Target, a DUF3126 domain-containing protein from Pseudomonadota: MDDREILKLQRYLNTLFGSHAVRVKRGPQKEAAEVEVDEEFVGTIYRDDEEGEVSYTFTMVILDVDLEKNGAAAR

Starting antibody Fv, with heavy (HC) and light (LC) chains each numbered sequentially: VH: QVQLVQSGAEVKKPGASVKVSCKASGYTFTKYSMNWVRQATGQGLEWMGWINPESGDTGYAQKFQGRVTMTRNTSISTAYMELSSLRSEDTAVYYCARAGSLRYIYRFGYWGQGTTVTVSS VL: QSVLTQPPSVSAAPGQKVTISCSGSSSNIGNFLVSWYQQLPGTAPKLLIYDDRIRASGIPDRFSGSKSGTSATLGITGLQTGDEADYYCGTYDEKLGIYGVFGGGTKLTVL

Folding the sequences together gives this model.
């Protein structure tokens, strides 16, 4: 992914989530980017261009323990 | 450059405890969970638990619950794993491994060199 | 015995291709991301693949990862003698609450 794609994805996610804290960075593989929220890595974006069409898959897995740890008792 | 440097080899008797250290450098210590993984000679990898260095929260594999304590000292960027009531089957190489973030635990991108713990009478 | 099943060993000649399977269940591979690790003799494990298919930094593209259902596969093409190692899959298992459940490992021999 080039710098223009990275900026477009970053703007898209910030607009979608109503945020300014989302950062999209190049990943270690050219098809991948890494997504951070408030400097914490939360997931990845994978670019697919097979069959002549470009798409982006954002993957963020939320664990049950993360839901509990981020509640009032999560410390 | 991320580095994890572990304490030296240990020889212990059954019933004793061991405390292994893992000093981190080249990154913000409190932004990534630290995991502990062991490997007996000729055996596979066995996950023991994690610590969140920011909060001090831990999660242990059920097998080790009650025998393992994971701690850290953020002022010196060092994680610790203490295993008590040692048995001969605890003889293994013990690794610290950094996860991808505090929440992203699917990749252990950086590993310490390992600490050999030998439990013998 | 691990909940992730790998073949104990695989072998092939230099320049050939091998695949290493990792079979699990919906409590692990089926719903969670898979990583692959290489362990050269006498060394710590090294991350090869994360998030099912993304190569870690510095990993050549002859290493690839894929997943279908509850099974993950590591592919290695253009085999070199330096690829002789133990290979582990790893993931989260939600039933066991294990954030790094590993397969039993696969020994690769390059003949």
């Amino acid at each position: 992914m080039d710098d223009r794609e990275i900026l477009k994805l970053q703007r898209y996610l910030n607009t979608l989530f109503g945020s300014h804290a989302v950062r999209v960075k190049r990943g270690p593989q050219k098809e991948a980017a890494e997504v951070e929220v408030d400097e914490e890595f939360v997931g990845t974006i994978y670019r697919d261009d097979e069959e002549g069409e470009v798409s982006y898959t954002f993957t963020m897995v939320i664990l049950d323990v993360d839901l509990e740890k981020n509640g009032a008792a999560a410390r | 450059q991320v580095q994890l440097v572990q304490s030296g080899a240990e020889v212990k008797k059954p019933g004793a405890s061991v405390k292994v250290s893992c000093k981190a450098s080249g990154y913000t210590f409190t932004k990534y969970s630290m995991n502990w993984v062991r490997q007996a000679t000729g055996q596979g990898l066995e996950w023991m638990g994690w610590i969140n260095p920011e909060s001090g929260d831990t999660g242990y594999a059920q097998k080790f619950q009650g025998r393992v304590t994971m701690t850290r000292n953020t002022s010196i960027s060092t994680a610790y794993m203490e295993l008590s009531s040692l048995r001969s089957e605890d003889t293994a190489v013990y690794y610290c491994a950094r996860a991808g973030s505090l929440r992203y635990i699917y990749r252990f991108g950086y590993w310490g060199q390992g600490t050999t713990v030998t439990v013998s009478s | 015995q691990s909940v992730l099943t790998q073949p104990p060993s695989v072998s092939a000649a230099p320049g050939q291709k091998v695949t290493i399977s990792c079979s699990g269940s919906s409590s692990n591979i089926g719903n969670f991301l898979v990583s692959w690790y290489q362990q050269l003799p006498g060394t710590a494990p090294k991350l090869l693949i994360y998030d099912d298919r993304i190569r870690a930094s510095g990993i050549p593209d002859r290493f690839s990862g894929s997943k279908s259902g509850t099974s993950a596969t590591l592919g290695i093409t253009g085999l070199q003698t330096g690829d002789e190692a133990d290979y582990y899959c790893g993931t989260y298992d939600e039933k066991l609450g294990i954030y790094g459940v590993f397969g039993g490992g696969t020994k690769l021999t390059v003949l």

Every structure and binding outcome here comes from computation rather than experiment.

## Variant 1

Should HC S101G + HC Y104R + LC F32G be considered a downgrade from the starting design?

Result: Yes, a predicted downgrade. HC S101 hydrogen-bonds to the backbone of target F41, and HC Y104 packs against that residue. LC F32 covers target V61 and L63. The variant cannot be placed reliably, so weaker packing around F41 is only a possible explanation.

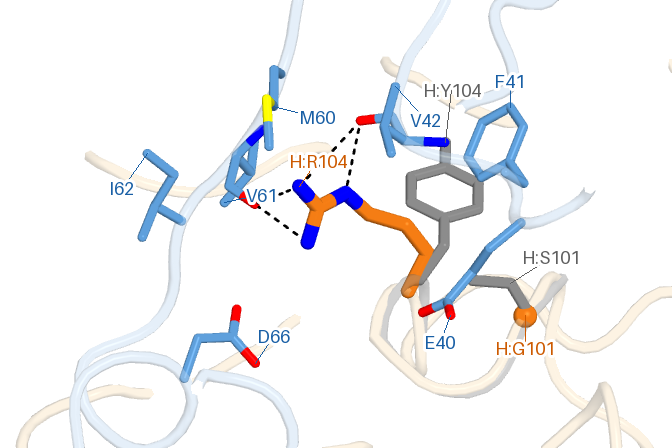
HC Y104R and S101G near target E40, F41 and V42, with old side chains gray, new ones orange and target residues blue. Here and below, any dashes link polar atoms that lie close in one sampled model; a bond that most other predictions lack is treated as absent in the text.

## Variant 2

Would you expect HC D57S + HC R103N + HC R107E to destabilise the complex?

Result: Yes, it is likely much destabilised. The original residues form salt bridges with target K69, E40 and E34, respectively. No dependable pose emerges, but replacing two positive charges and introducing a negative one probably suits this acidic surface poorly.

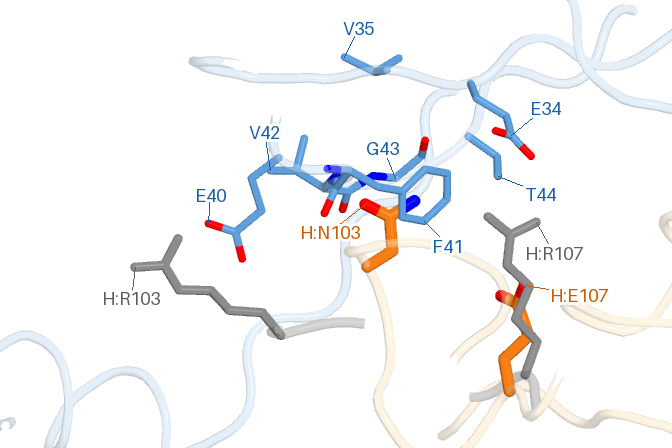
HC R103N and R107E, overlaid on the earlier pose, near target E34, E40 and F41.

## Variant 3

Does HC T58Y + HC R103H + LC L33S improve or worsen binding?

Result: It greatly worsens predicted binding. The new geometry is uncertain, but mostly neutral histidine probably loses the salt bridge to target E40, while serine offers little of leucine's packing against target T59 and V61. HC T58 has no stable contact to lose.

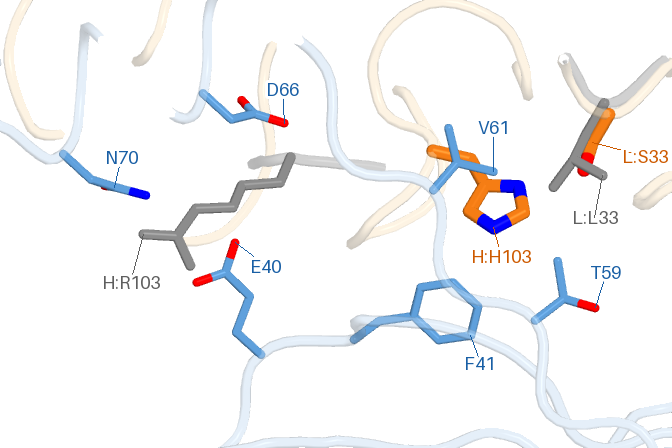
HC R103H and LC L33S, overlaid on the earlier pose, near target E40, T59 and V61.

## Variant 4

Is HC S101G + HC Y104R + HC R107L a downgrade from the running best?

Result: Yes, a large predicted downgrade. All three original side chains lie against target F41. Removing them together may leave its ring uncovered, though no reliable pose confirms this.

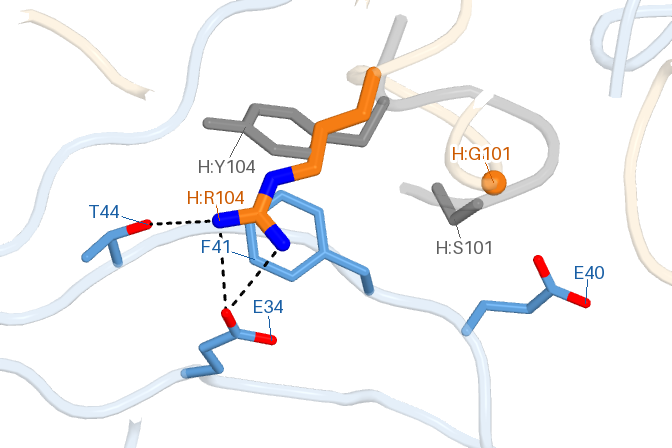
HC Y104R and S101G near target E34, E40 and F41.

## Variant 5

Would HC D57I + HC L102P + LC S57I destabilise the complex?

Result: Yes, severe destabilisation is predicted. Isoleucine cannot keep HC D57's salt bridge to target K69. The other two positions only graze the target, but proline could distort the HC CDR3 loop. The new contacts are unresolved.

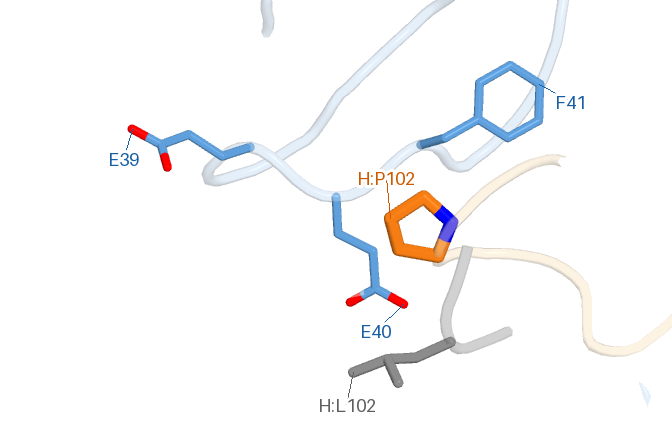
HC L102P, overlaid on the earlier pose, near target E39, E40 and F41.

## Variant 6

Can you tell whether HC E54K + LC R55Y + LC G97K improves or worsens binding?

Result: It improves predicted binding and becomes the running best. LC K97 forms a salt bridge with target D64, where glycine has no lasting contact. LC Y55 keeps arginine's packing and backbone hydrogen bond with target Q29, and HC K54 just brushes target R75. The added charge pair plausibly helps, but its effect is not isolated.

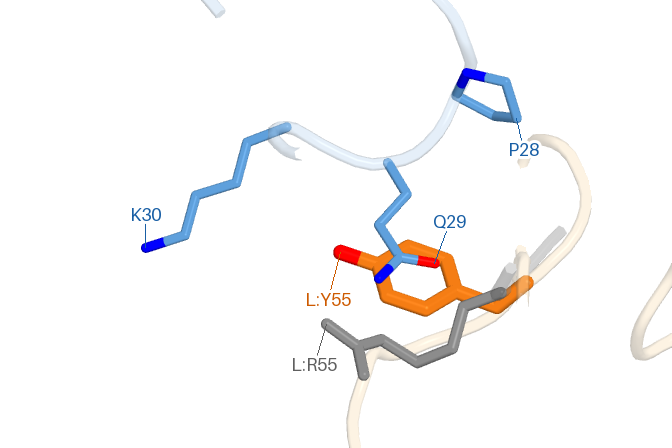
LC R55Y beside target P28, Q29 and K30.

## Variant 7

Should HC Y106L + LC R53N + LC Y55S count as a downgrade?

Result: Yes, a steep predicted downgrade. HC Y106 rests against target L63, and LC Y55 against target Q29. LC R53 packs against target Y46 and pairs with D48. The smaller replacements probably sacrifice packing and that salt bridge, though their placement is uncertain.

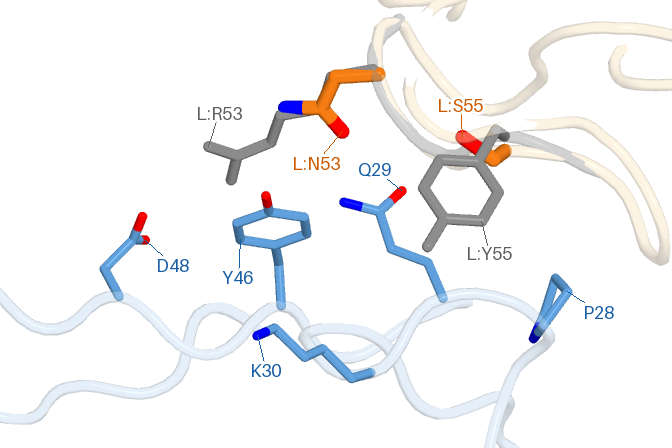
LC Y55S and R53N, overlaid on the earlier pose, near target Q29, Y46 and D48.

## Variant 8

Would you expect HC N52S + HC S101T + HC R103K to destabilise the complex?

Result: Yes, it is likely destabilised. HC T101 still touches target F41 but loses serine's hydrogen bond to its backbone. HC K103 abandons the salt bridge with target E40 and lies against D66. HC position 52 stays out of contact. Even conservative changes appear to upset this loop's geometry.

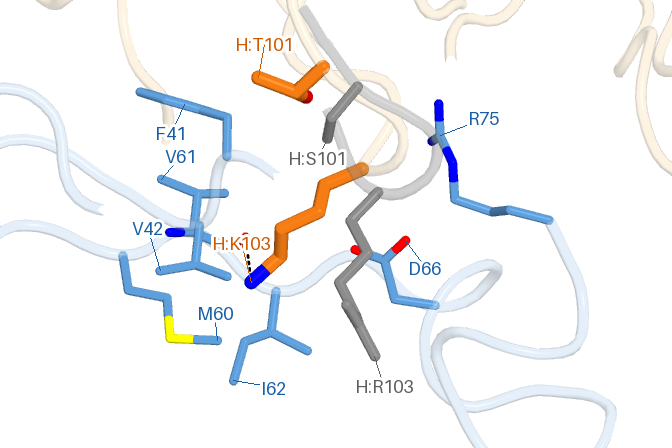
HC R103K and S101T near target F41, V42 and D66.

## Variant 9

Does HC Y104L + LC L33G + LC D51G improve or worsen binding?

Result: It sharply worsens predicted binding. The glycines remove side chains that pack against target T59 and V61 and hydrogen-bond to T44, while leucine replaces a ring touching target F41. These combined losses may explain why no convincing pose is found.

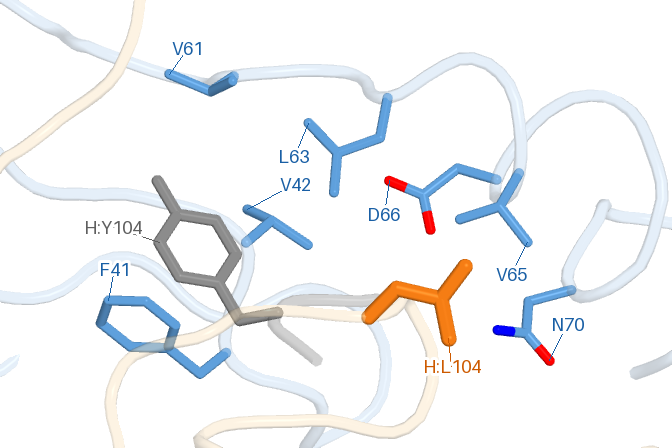
HC Y104L, overlaid on the earlier pose, near target F41 and V42.

## Variant 10

Is HC G100P + HC Y106F + LC E94S a downgrade from the running best?

Result: No, a predicted upgrade, and all three changes carry forward. HC P100 packs against target F41, which glycine only grazes. HC F106 loses tyrosine's contact with target L63, and LC position 94 remains unengaged. As the pose shifts, HC Y104 moves from target F41 to V65 and D66, and HC R103 loses its salt bridge to target E40. Proline may stiffen the loop usefully, but these mixed contacts leave the cause open.

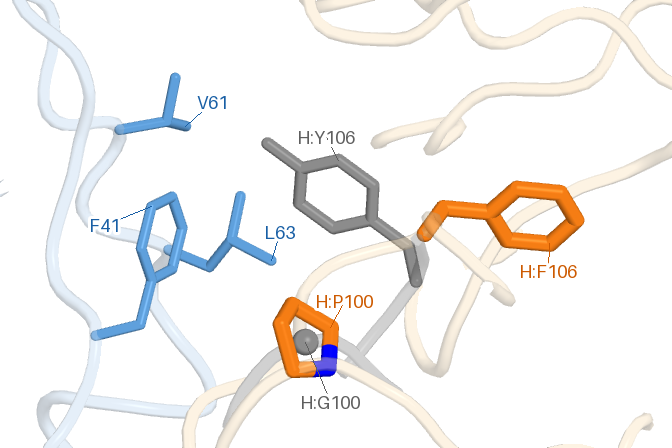
HC Y106F and G100P near target F41, V61 and L63.

## Variant 11

Would HC L102I + LC Y50G + LC Y92R destabilise the complex?

Result: Yes, it is likely far less stable. Glycine removes LC Y50's packing against target P28 and its hydrogen bond to E34. LC R92 puts a charge where tyrosine meets hydrophobic target L63. HC L102 bonds to target E40 through its backbone, which isoleucine could preserve. Without a trustworthy pose, the lost tyrosines are only suspects.

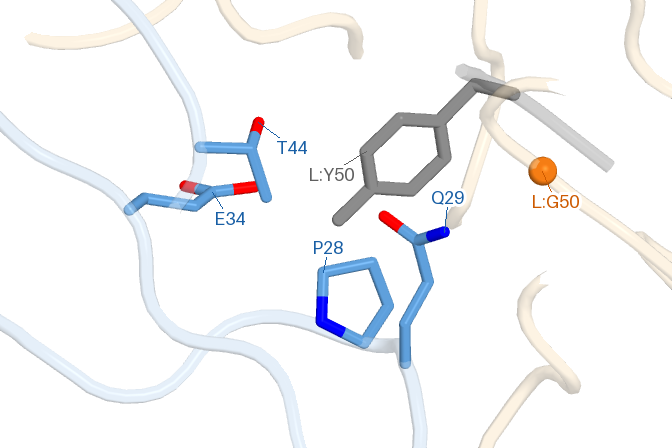
LC Y50G near target P28, E34 and T44.

## Variant 12

Can you tell whether HC R107L + LC N31K + LC F32G improves or worsens binding?

Result: It improves predicted binding and becomes the running best. None of the new residues holds a stable contact, so arginine's contacts with target E34 and F41 disappear, as do phenylalanine's with V61 and L63. However, the pose shifts: HC W50 meets target V65, HC R103 regains target E40, and HC Y104 returns to target F41.

Smaller side chains may let the binder settle better. LC F32G and HC R107L also appear in variants 1 and 4, respectively, so a losing combination need not condemn each member.

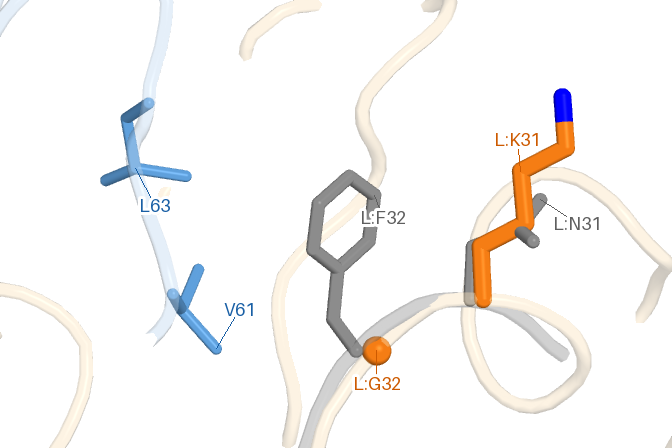
LC F32G and N31K near target V61 and L63.

## Variant 13

Should HC N52I + LC I54Q + LC Y99M be considered a downgrade?

Result: Yes, a major predicted downgrade. HC N52 hydrogen-bonds to target N70, LC I54 nestles against target A32, T44 and Y46, and LC Y99 covers target L63 and V65. The pose is unresolved, but reversing polarity at two sites and removing a ring probably spoils these matches.

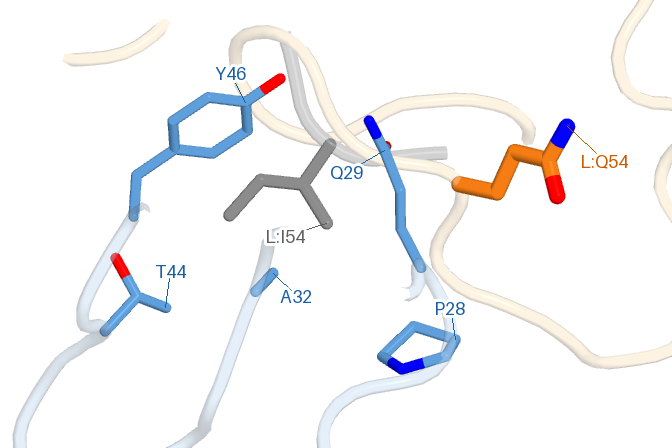
LC I54Q, overlaid on the earlier pose, near target A32, T44 and Y46.

## Variant 14

Would you expect HC N52E + HC S55W + HC S101L to destabilise the complex?

Result: Yes, strong destabilisation is predicted. HC E52 loses the hydrogen bond to target N70, and HC L101 loses the one to target F41's backbone. The binder shifts, undoing the three contacts gained in variant 12. New ones, including HC W55 against target R75, apparently cannot compensate.

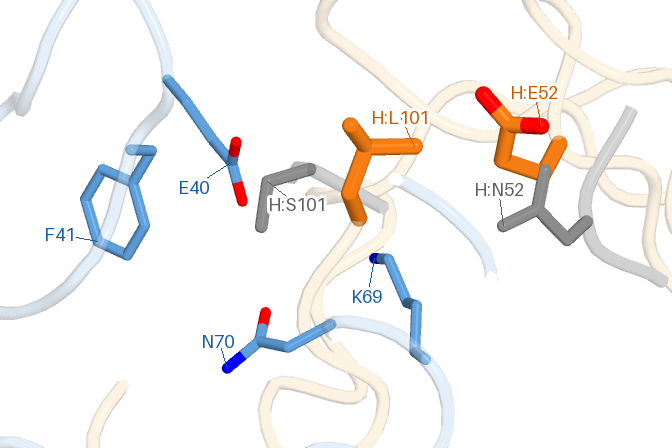
HC S101L and N52E near target E40, F41, K69 and N70.

## Variant 15

Does HC S33T + HC L102F + LC Y55R improve or worsen binding?

Result: It worsens predicted binding. HC F102 trades backbone hydrogen bonds with target E40 and N70 for contact with R75, which HC T33 also brushes. LC R55 keeps tyrosine's contacts with target Q29. The target's terminal residue may be a poorer anchor, though the cause is unclear.

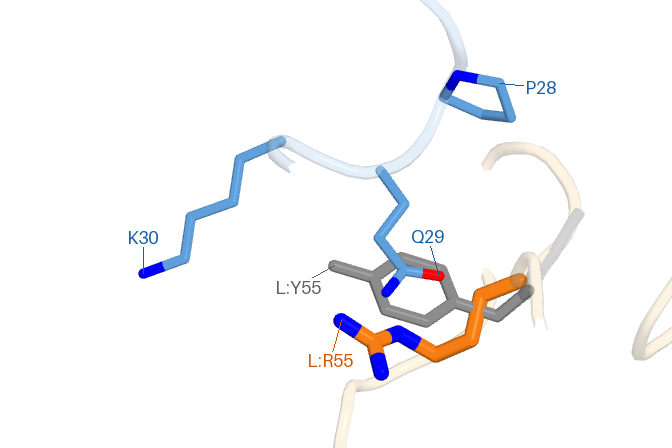
LC Y55R beside target P28, Q29 and K30.

## Variant 16

Is HC N52R + LC I54V + LC Y92W a downgrade from the running best?

Result: No, it is predicted to be essentially a lateral move, and the running best stays. HC R52 swaps a hydrogen bond to target N70 for a salt bridge with D66. LC V54 keeps target A32 and Y46 but loses T44, while LC W92 still covers target V61 and L63. Gains and losses plausibly cancel.

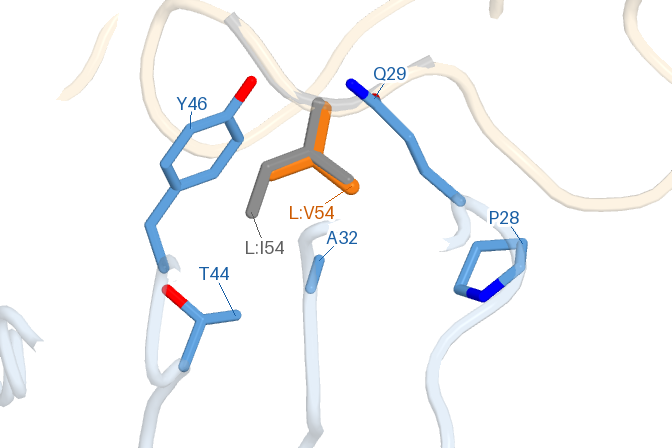
LC I54V near target A32, T44 and Y46.

## Variant 17

Would HC T58E + LC D51E + LC Y99L destabilise the complex?

Result: Yes, it is likely much less stable. HC E58 and LC E51 keep their hydrogen bonds to target K69 and T44, but LC L99 loses tyrosine's packing against target L63 and V65. Perhaps for that reason, the pose shifts and variant 12's three gained contacts vanish.

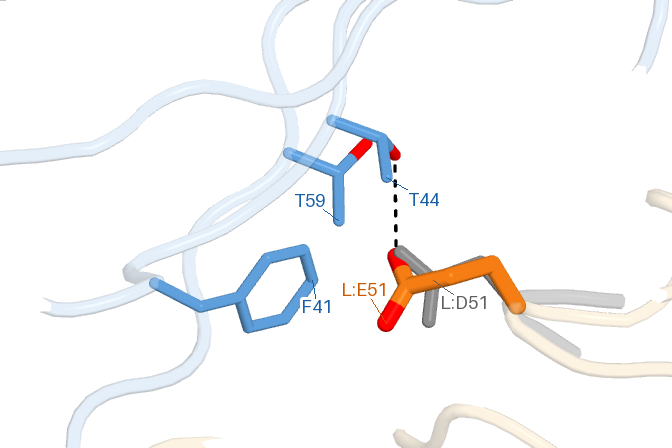
LC D51E near target F41, T44 and T59.

## Variant 18

Does HC S55G + HC F106N + LC Y50A improve or worsen binding?

Result: It greatly worsens predicted binding. In the running best, HC F106 covers target V61 and L63, LC Y50 engages target P28, T44 and E34, and HC S55 has no regular partner. Losing both rings probably strips away useful packing, although the new arrangement is uncertain.

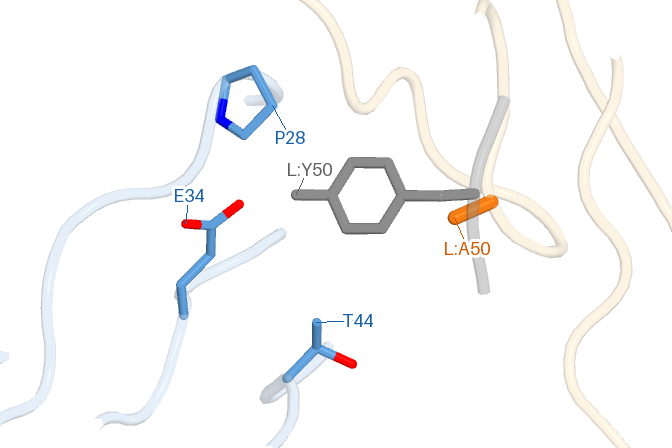
LC Y50A, overlaid on the earlier pose, near target P28, E34 and T44.

## What the predictions favor

The overall best is variant 12: VH: QVQLVQSGAEVKKPGASVKVSCKASGYTFTKYSMNWVRQATGQGLEWMGWINPKSGDTGYAQKFQGRVTMTRNTSISTAYMELSSLRSEDTAVYYCARAPSLRYIFLFGYWGQGTTVTVSS VL: QSVLTQPPSVSAAPGQKVTISCSGSSSNIGKGLVSWYQQLPGTAPKLLIYDDRIYASGIPDRFSGSKSGTSATLGITGLQTGDEADYYCGTYDSKLKIYGVFGGGTKLTVL

It carries HC E54K + G100P + Y106F + R107L and LC N31K + F32G + R55Y + E94S + G97K. Its predicted binding is far better than the starting design's, with moderate confidence in the interface.

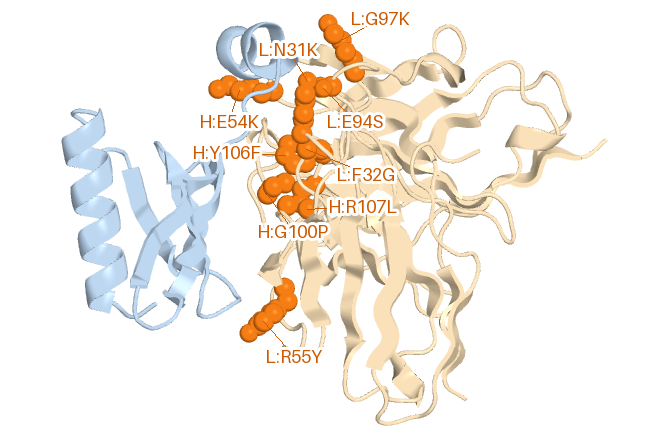
The final complex, with the target pale blue, the binder pale orange and changed side chains as orange spheres.

Because changes come in groups, individual preferences remain inferences. Around target E40 and F41, the predictions favor a closely fitted HC loop: compact P100, small hydrogen-bonding S101, positive R103 and aromatic Y104. The target's hydrophobic V61, L63 and V65 suit aliphatic LC L33 and HC I105, plus rings at HC 50, HC 106, LC 92 and LC 99.

Near target E34, T44 and Y46, they favor LC Y50, a hydrogen-bond acceptor at LC 51 and a branched hydrophobic residue at LC 54. Positive LC R53 and K97 complement target D48 and D64.

The predictions disfavor combinations that replace HC S101, R103 or Y104, or strip the rings from LC Y50 or Y99. Yet some contacts are expendable: the best design gives up those of HC R107 and LC F32.